# A nanobody interface with a bacterial DUF433 domain-containing protein

A glutamate projecting from a strand, beside a patch of aliphatic and aromatic side chains, marked the modelled nanobody site on this bacterial DUF433 domain-containing protein. Acidic helices bordered the patch. All structures and binding outcomes described here were computed, and none was measured.

Target sequence: MPLPIQADLPPLCESQDGVVRIAGTRIPLERVVRAFCAGATPEQIAQDFDVLSLEVVYAVINYYLHHRQEVDAYLATADEEAAERKAISQERFDPTGVRARLLAKRDGA

Starting nanobody sequence: QLQLVESGGGLVQAGGSMRLSCAASRNINAFRSGWHRQAPGKQRELVAKIILFLEEYADSVKGRFTISRDNTKNTVYLQMNSLKVEDTAVYYCAARRRGSGKTYWGQGTQVTVSS

This is the structural model for those sequences.
Amino acid sequence: MPLPIQADLPPLCESQDGVVRIAGTRIPLERVVRAFCAGATPEQIAQDFDVLSLEVVYAVINYYLHHRQEVDAYLATADEEAAERKAISQERFDPTGVRARLLAKRDGA
Amino acid sequence: QLQLVESGGGLVQAGGSMRLSCAASRNINAFRSGWHRQAPGKQRELVAKIILFLEEYADSVKGRFTISRDNTKNTVYLQMNSLKVEDTAVYYCAARRRGSGKTYWGQGTQVTVSS
């Protein structure tokens, strides 16, 4: 008889303000993901957030690793989005790229 | 800026099914997305919302409607089954970034359920 396989839901919930948190805690998903991306191990994260069990930390990180684009988009701040829009707008002020091509030509020659 | 364009509305018989689509001009994953509806003479009400894998439904539609997203198409869907006359309304796609007070709205699509 084969082992039954069921997908466990990540231990996450949404609060009223649209912030996704670790279920049963006040800890935002952001805190765990940013710590992991900064190089913390799951063990260090569980030690730093004593309300989080190691099992929960691994479950959250597993969800993140399988859904990076979705979670990264969710976590992008208004400031990060504004900075991206400003960079795109400044790129449009040189619609032909003439200055960049001239500088590259001078350096390459 | 986020532009939302609804499609899929129209006339359907009671007991029937219909799927609404909401195409977004930017990555919809950055937003809590949802559907609202407004029947004549009534206030606009939440029908369903989705953020990441988390879904929420109005009590009046639970078990009949399903919200979903297609990340490759930047589209949010509302699958409406077992439609009732009282589901007749203009349906609006909505999206809101976390921590933002600004909600982006589509122009709405009419759904009419005939008996």

Residues were numbered sequentially along each chain, without an antibody numbering scheme, and belong to the nanobody unless labelled as the target's. Each variant was built on, and compared with, the running best, initially the starting nanobody.

## Contacts across the CDR loops

Variant 1 combined L54H in CDR2 with R97M in CDR3. L54 had rested against target C13, E14 and V20, while R97 had formed a salt bridge with target E81 and a hydrogen bond to the backbone of target A76. Predicted binding was far weaker. No reliable pose emerged, and the loss could have reflected either mutation or both.

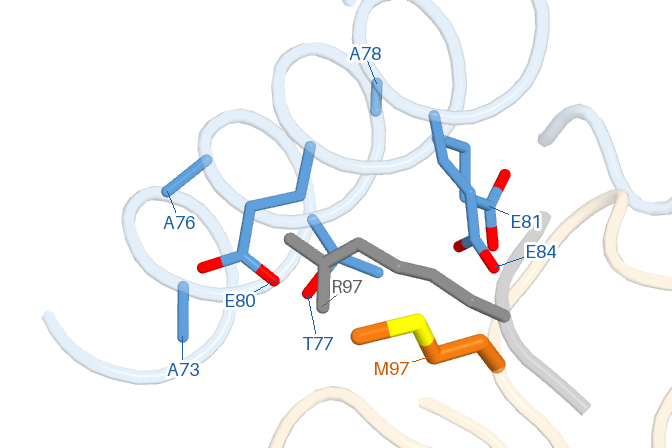
R97M near target A76, E80 and E81, with the old side chain in gray, the new one in orange and target residues in blue. Each close-up shows one of several predicted models, with close polar atoms joined by dashes; the discussion ignores those that don't recur across predictions.

Variant 2 introduced N27M in CDR1, where asparagine had grazed target A73. The mutation was predicted to diminish binding. Methionine lay more firmly against that alanine and K49 paired with target E14, but R97 and R98 lost hydrogen bonds to the target backbone, which may have outweighed those gains.

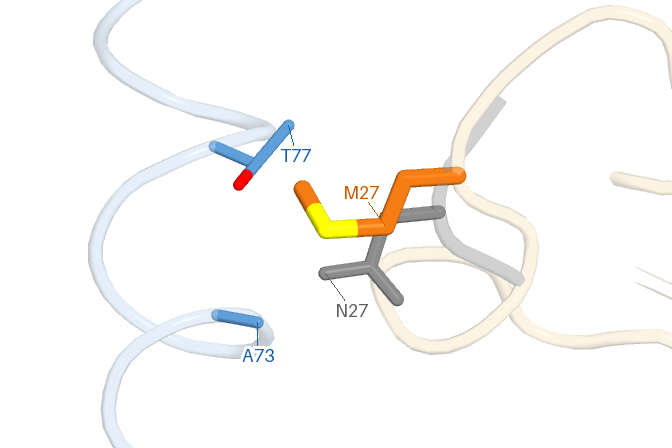
N27M beside target A73 and T77.

In variant 3, G99Y replaced a CDR3 glycine that had only brushed target D17. Predicted binding was stronger, and this became the running best. Tyrosine settled against target V19, plausibly covering nonpolar surface that glycine could not reach. K49 also paired with target E14, although that pairing had not been enough in variant 2.

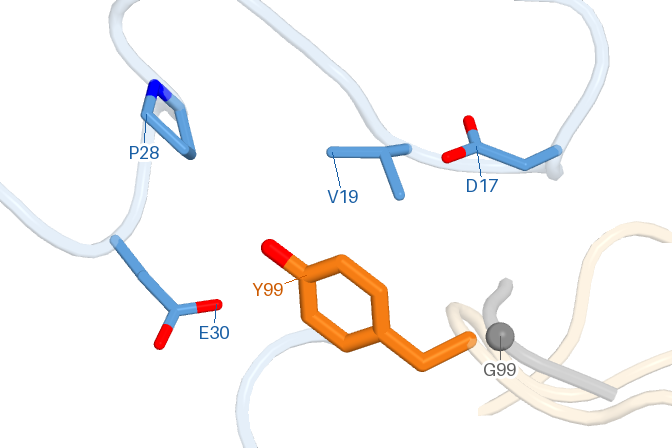
G99Y among target D17, V19, P28 and E30.

Variant 4 carried I51F in CDR2, where isoleucine had nestled against target E14, V20 and Y74. Predicted binding fell sharply. Phenylalanine reached the same residues, but the pose shifted, K49 lost its salt bridge and L52 left target V71 and Y74. The ring was probably too bulky for this space.

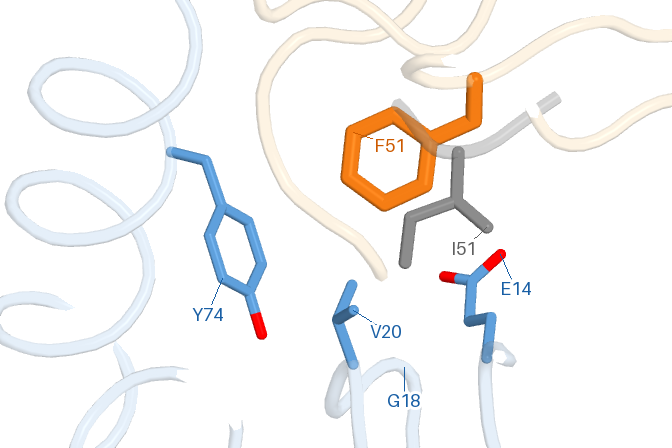
I51F with target E14, G18, V20 and Y74.

Variant 5 made the single mutation L54R at a leucine then contacting target L12, C13, E14 and V20. It was predicted to diminish binding greatly, and the complex could not be modelled with confidence. Together with variant 1, this suggested that the target strands accommodated leucine much better than polar or charged side chains.

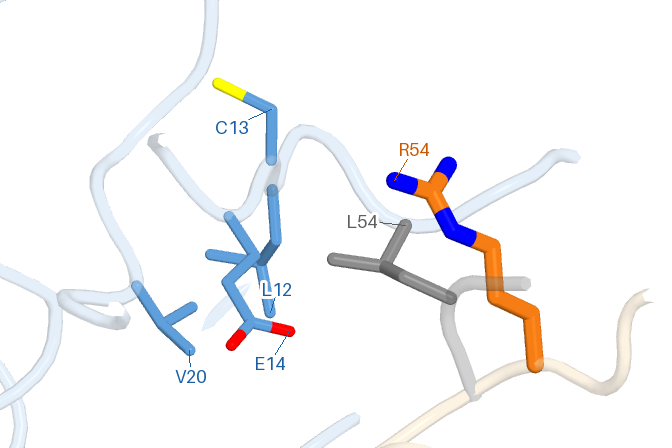
L54R beside target L12, C13, E14 and V20.

In variant 6, R26K altered a CDR1 arginine lying near the similarly charged target R85. Predicted binding was essentially unchanged, and the mutation was not kept. Lysine made no persistent contact, so any relief of repulsion apparently mattered little.

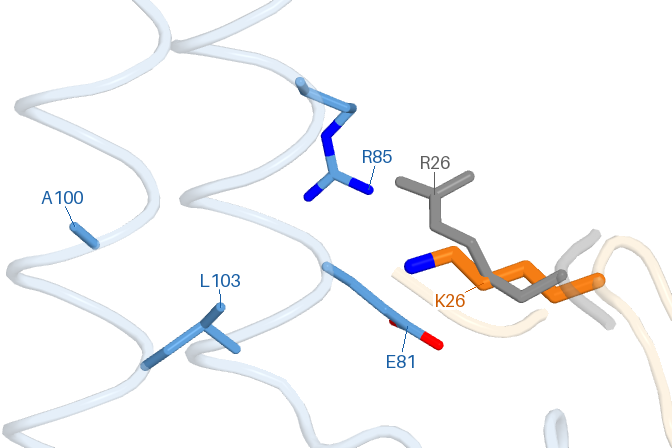
R26K with target E81 and R85.

Variant 7 paired I51L with the reversion Y99G. I51 had contacted target E14, V20 and Y74, and Y99 had covered target V19. Predicted binding was much weaker. Leucine kept the same partners, but glycine merely skimmed target D17, and the K49 salt bridge and some neighbouring CDR2 packing disappeared. Losing the tyrosine probably contributed, though this variant did not separate the mutations.

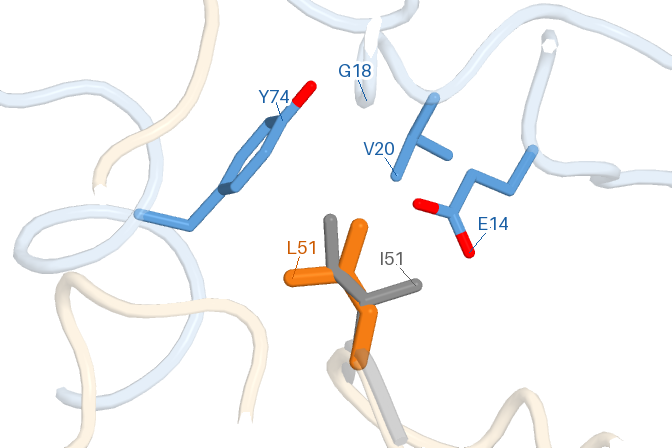
I51L among target E14, G18, V20 and Y74.

## CDR1 and the adjoining CDR2 patch

Variant 8 introduced R32S in CDR1, where arginine had formed a salt bridge with target E14. The result was weaker predicted binding. Serine hydrogen-bonded to the same glutamate, while F53 moved from target P10 and L12 toward target H67. A short, neutral donor seemed a poor substitute for the charge pair.

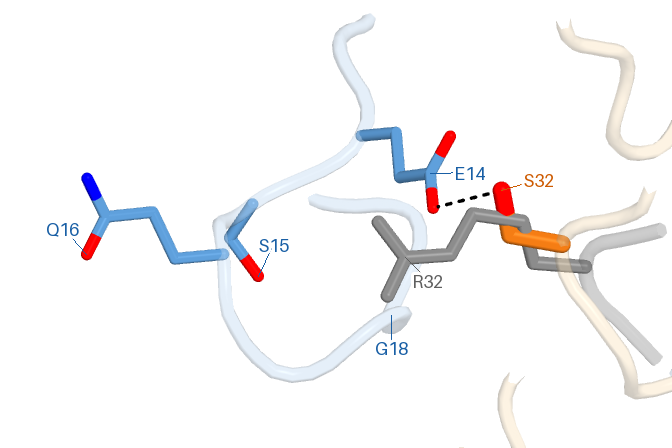
R32S near target E14, S15, Q16 and G18.

In variant 9, A30G removed a CDR1 methyl group in marginal contact with target A73 and Y74. This was predicted to boost binding, and it joined G99Y in the running best. Glycine itself made only light contacts, but F31 now met target T77, I51 reached target G18, and N29 traded target E70 for target A73. A smaller, more flexible residue may have let its neighbours settle closer.

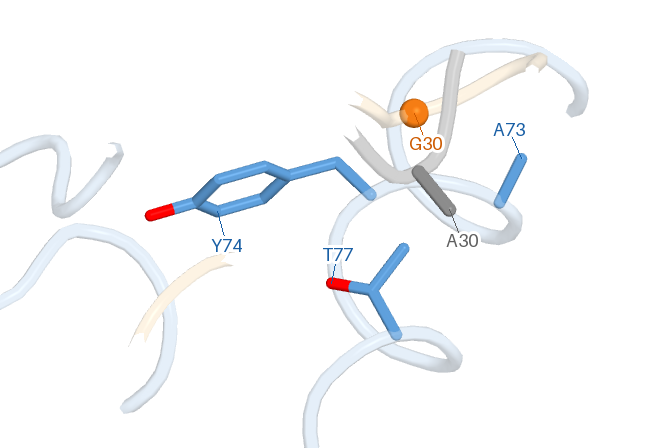
A30G beside target A73, Y74 and T77.

Variant 10 applied R32S to this new background, in which arginine still paired with target E14. Predicted binding weakened. A hydrogen bond again replaced the salt bridge, and in CDR3, R96 lost its pairing with target D17 and S100 its hydrogen bond to target E81. R32 may therefore have helped position other loops.

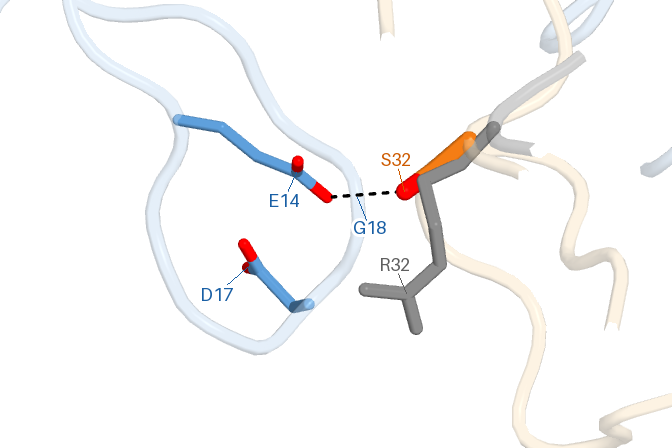
R32S with target E14, D17 and G18.

Variant 11 combined R26N and R32S, at arginines then forming salt bridges with target E80 and E14, respectively. Predicted binding was far weaker. N26 had no lasting contact, S32 hydrogen-bonded to target E14, and F53 withdrew from target L9 and P10. The loss exceeded that of R32S alone, suggesting that the charge at position 26, which lysine had preserved earlier, helped in this setting.

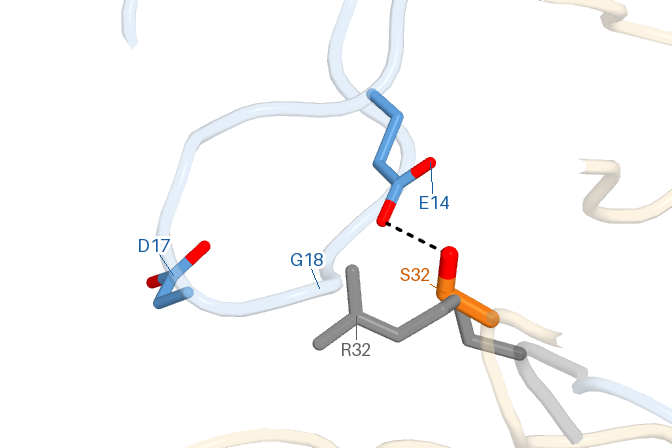
R32S beside target E14, D17 and G18.

Variant 12 joined R32S to F53H in CDR2. R32 had paired with target E14, and F53 had lain against target L9, P10, L12 and Y63. The combination was predicted to diminish binding. Serine again hydrogen-bonded to the glutamate, while histidine exchanged the nonpolar patch for hydrogen bonds to target Y63 and E70 and contact with target H67. Because R32S alone gave a comparable loss, no clear cost could be assigned to F53H.

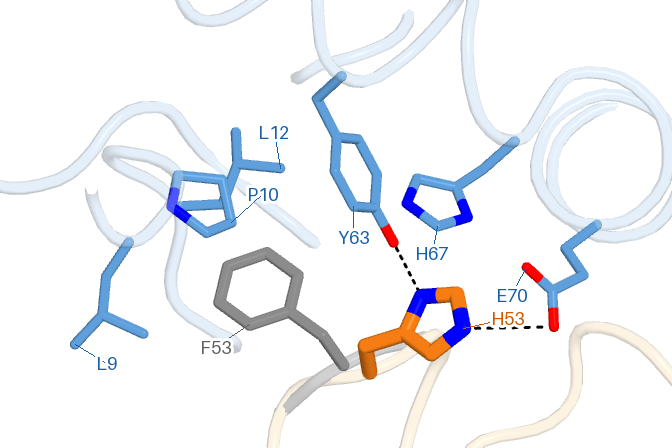
F53H among target L9, P10, L12, Y63, H67 and E70.

Variant 13 carried I51L alone, at an isoleucine touching target E14, G18, V20 and Y74. Predicted binding was weaker. Leucine lost only the contact with target G18, so moving the side-chain branch away from the backbone may have loosened the fit.

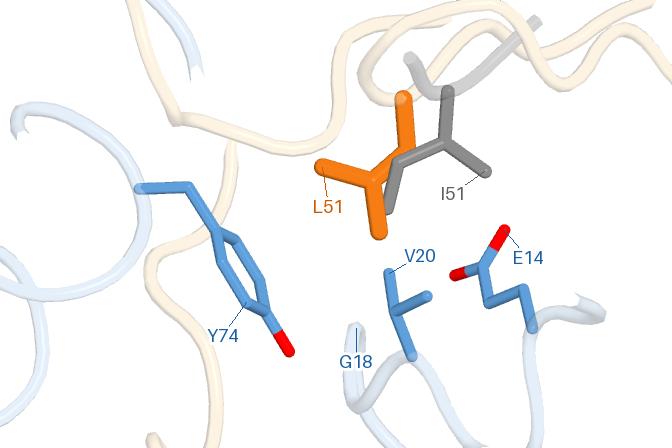
I51L with target E14, G18, V20 and Y74.

## CDR3 and CDR2 along the target helices and strands

Variant 14 introduced R98P and G101S in CDR3. R98 had contacted target G18 and V19, hydrogen-bonded to target Y74, L75 and T77, and paired with target E30 close to the positive target R34. G101 had grazed target E81 and R85. Predicted binding was stronger, and both mutations entered the running best. Proline sat against target Y74, T77 and A78, Y99 gained a hydrogen bond to target E30, and serine only brushed target R85. Proline may have stiffened the loop and freed the glutamate for Y99, but neither mutation was tested alone.

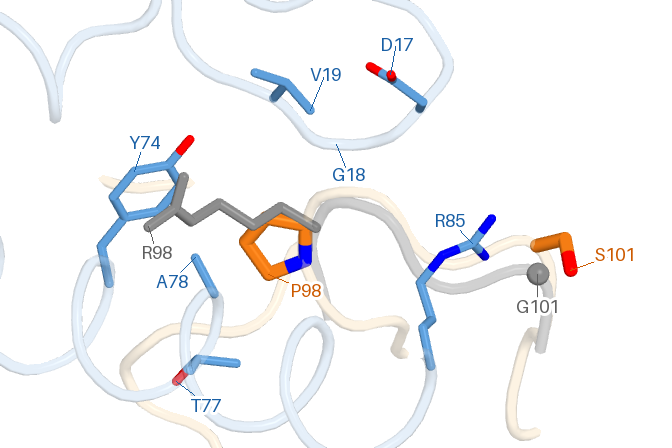
R98P and G101S with target V19, Y74, T77, A78 and R85.

In variant 15, N29S in CDR1 accompanied I51A. N29 had lightly touched target A73, whereas I51 had leaned on target E14, V20 and Y74. The pair was predicted to diminish binding. Serine remained peripheral, and alanine no longer reached target V20 or Y74. That lost hydrophobic contact was the likelier cause, although N29S could not be excluded.

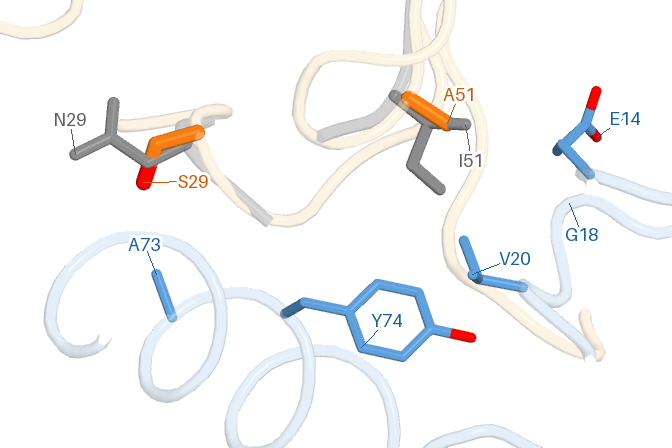
I51A and N29S near target E14, V20, A73 and Y74.

Variant 16 placed I51V at the same contact with target E14, V20 and Y74. Predicted binding held about level, and the running best retained isoleucine. Valine preserved those partners, and P98 additionally reached target V19. Valine shares isoleucine's β-branch, which may explain why it was tolerated where leucine and phenylalanine were not.

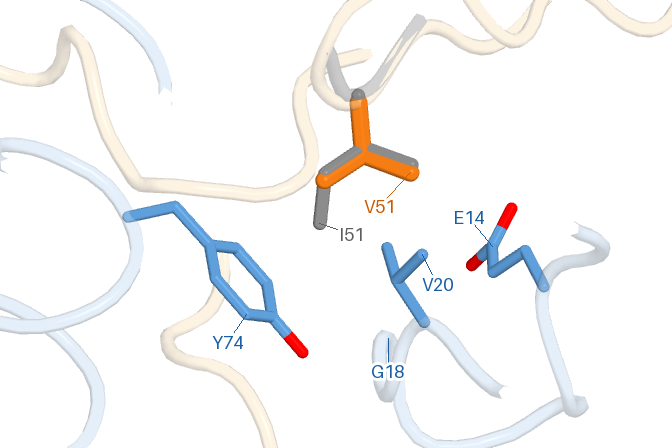
I51V among target E14, G18, V20 and Y74.

Variant 17 combined the reversions P98R and Y99G. P98 had rested on target Y74, T77 and A78, and the Y99 side chain on target V19, E30 and A78. Predicted binding became much weaker. Arginine regained its salt bridge with target E30 and its proximity to target R34. Glycine kept the backbone hydrogen bond with target D17 but lost the tyrosine's other contacts, for which the restored charge pair apparently could not compensate.

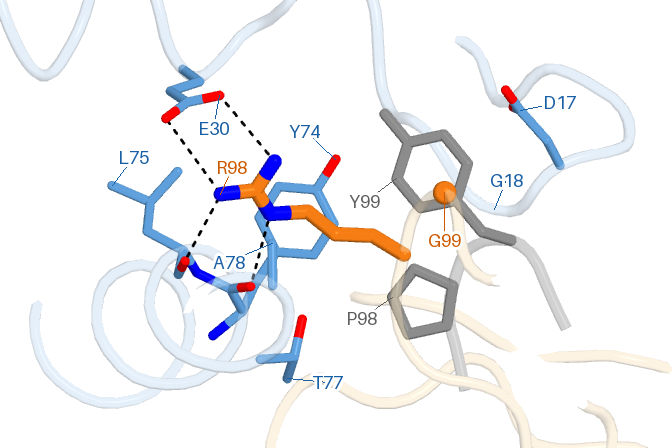
P98R and Y99G with target D17, E30, Y74, L75 and A78.

In variant 18, F53Y added a hydroxyl to the ring lying against target L9, P10, L12 and Y63. There was little change in predicted binding, so phenylalanine stayed. Tyrosine kept that packing and hydrogen-bonded to the backbone of target P10 and L12, perhaps just repaying the cost of removing water from the hydroxyl.

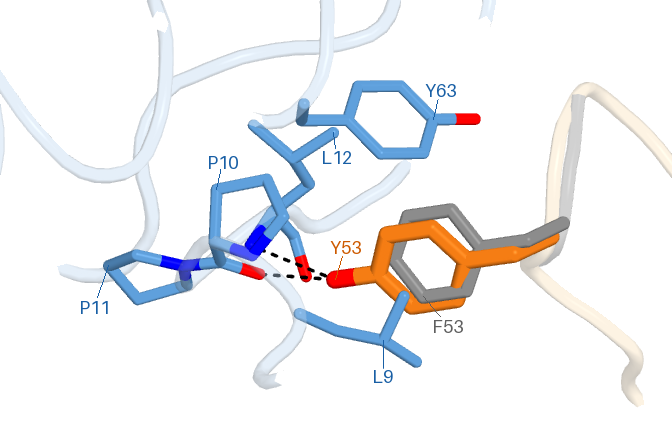
F53Y beside target L9, P10, L12 and Y63.

Variant 19 introduced S101V at a CDR3 serine in glancing contact with target R85. Predicted binding was similar, and the mutation was not carried forward. Valine had no stable target partner, consistent with a position at the rim of the interface.

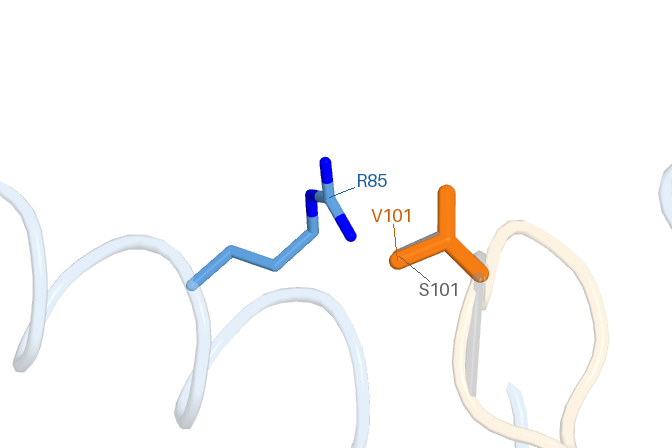
S101V near target R85.

## The interface as a whole

The best design overall was variant 14, carrying A30G, R98P, G99Y and G101S. Its predicted binding was far stronger than that of the starting nanobody, and its interface was modelled with confidence.

Final nanobody sequence: QLQLVESGGGLVQAGGSMRLSCAASRNINGFRSGWHRQAPGKQRELVAKIILFLEEYADSVKGRFTISRDNTKNTVYLQMNSLKVEDTAVYYCAARRPYSSKTYWGQGTQVTVSS

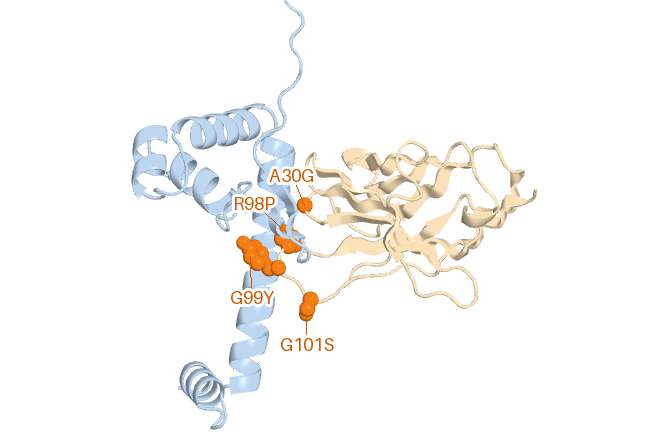
The final complex, with the target in pale blue, the nanobody in pale orange and side chains differing from the start as orange spheres.

The predictions favored a hydrophobic CDR2 over the target surface around L12, V20, Y63 and Y74. It comprised β-branched isoleucine or valine at position 51, the unvaried L52, phenylalanine or tyrosine at 53, and leucine at 54. Positive side chains met the surrounding acids: R32 and K49 paired with target E14, R26 with target E80, and R97 with target E80, E81 and E84, with the clearest evidence for R32. Glycine was favored at 30 and tyrosine at 99, as was proline at 98 when introduced alongside S101. Position 101 accepted serine or valine about equally.

The predictions argued against enlarging position 51 or moving its branch, and probably against trimming it to alanine. They also disfavored methionine at 27, arginine at 54, and giving up either the charge at 32 or the aromatic ring at 99.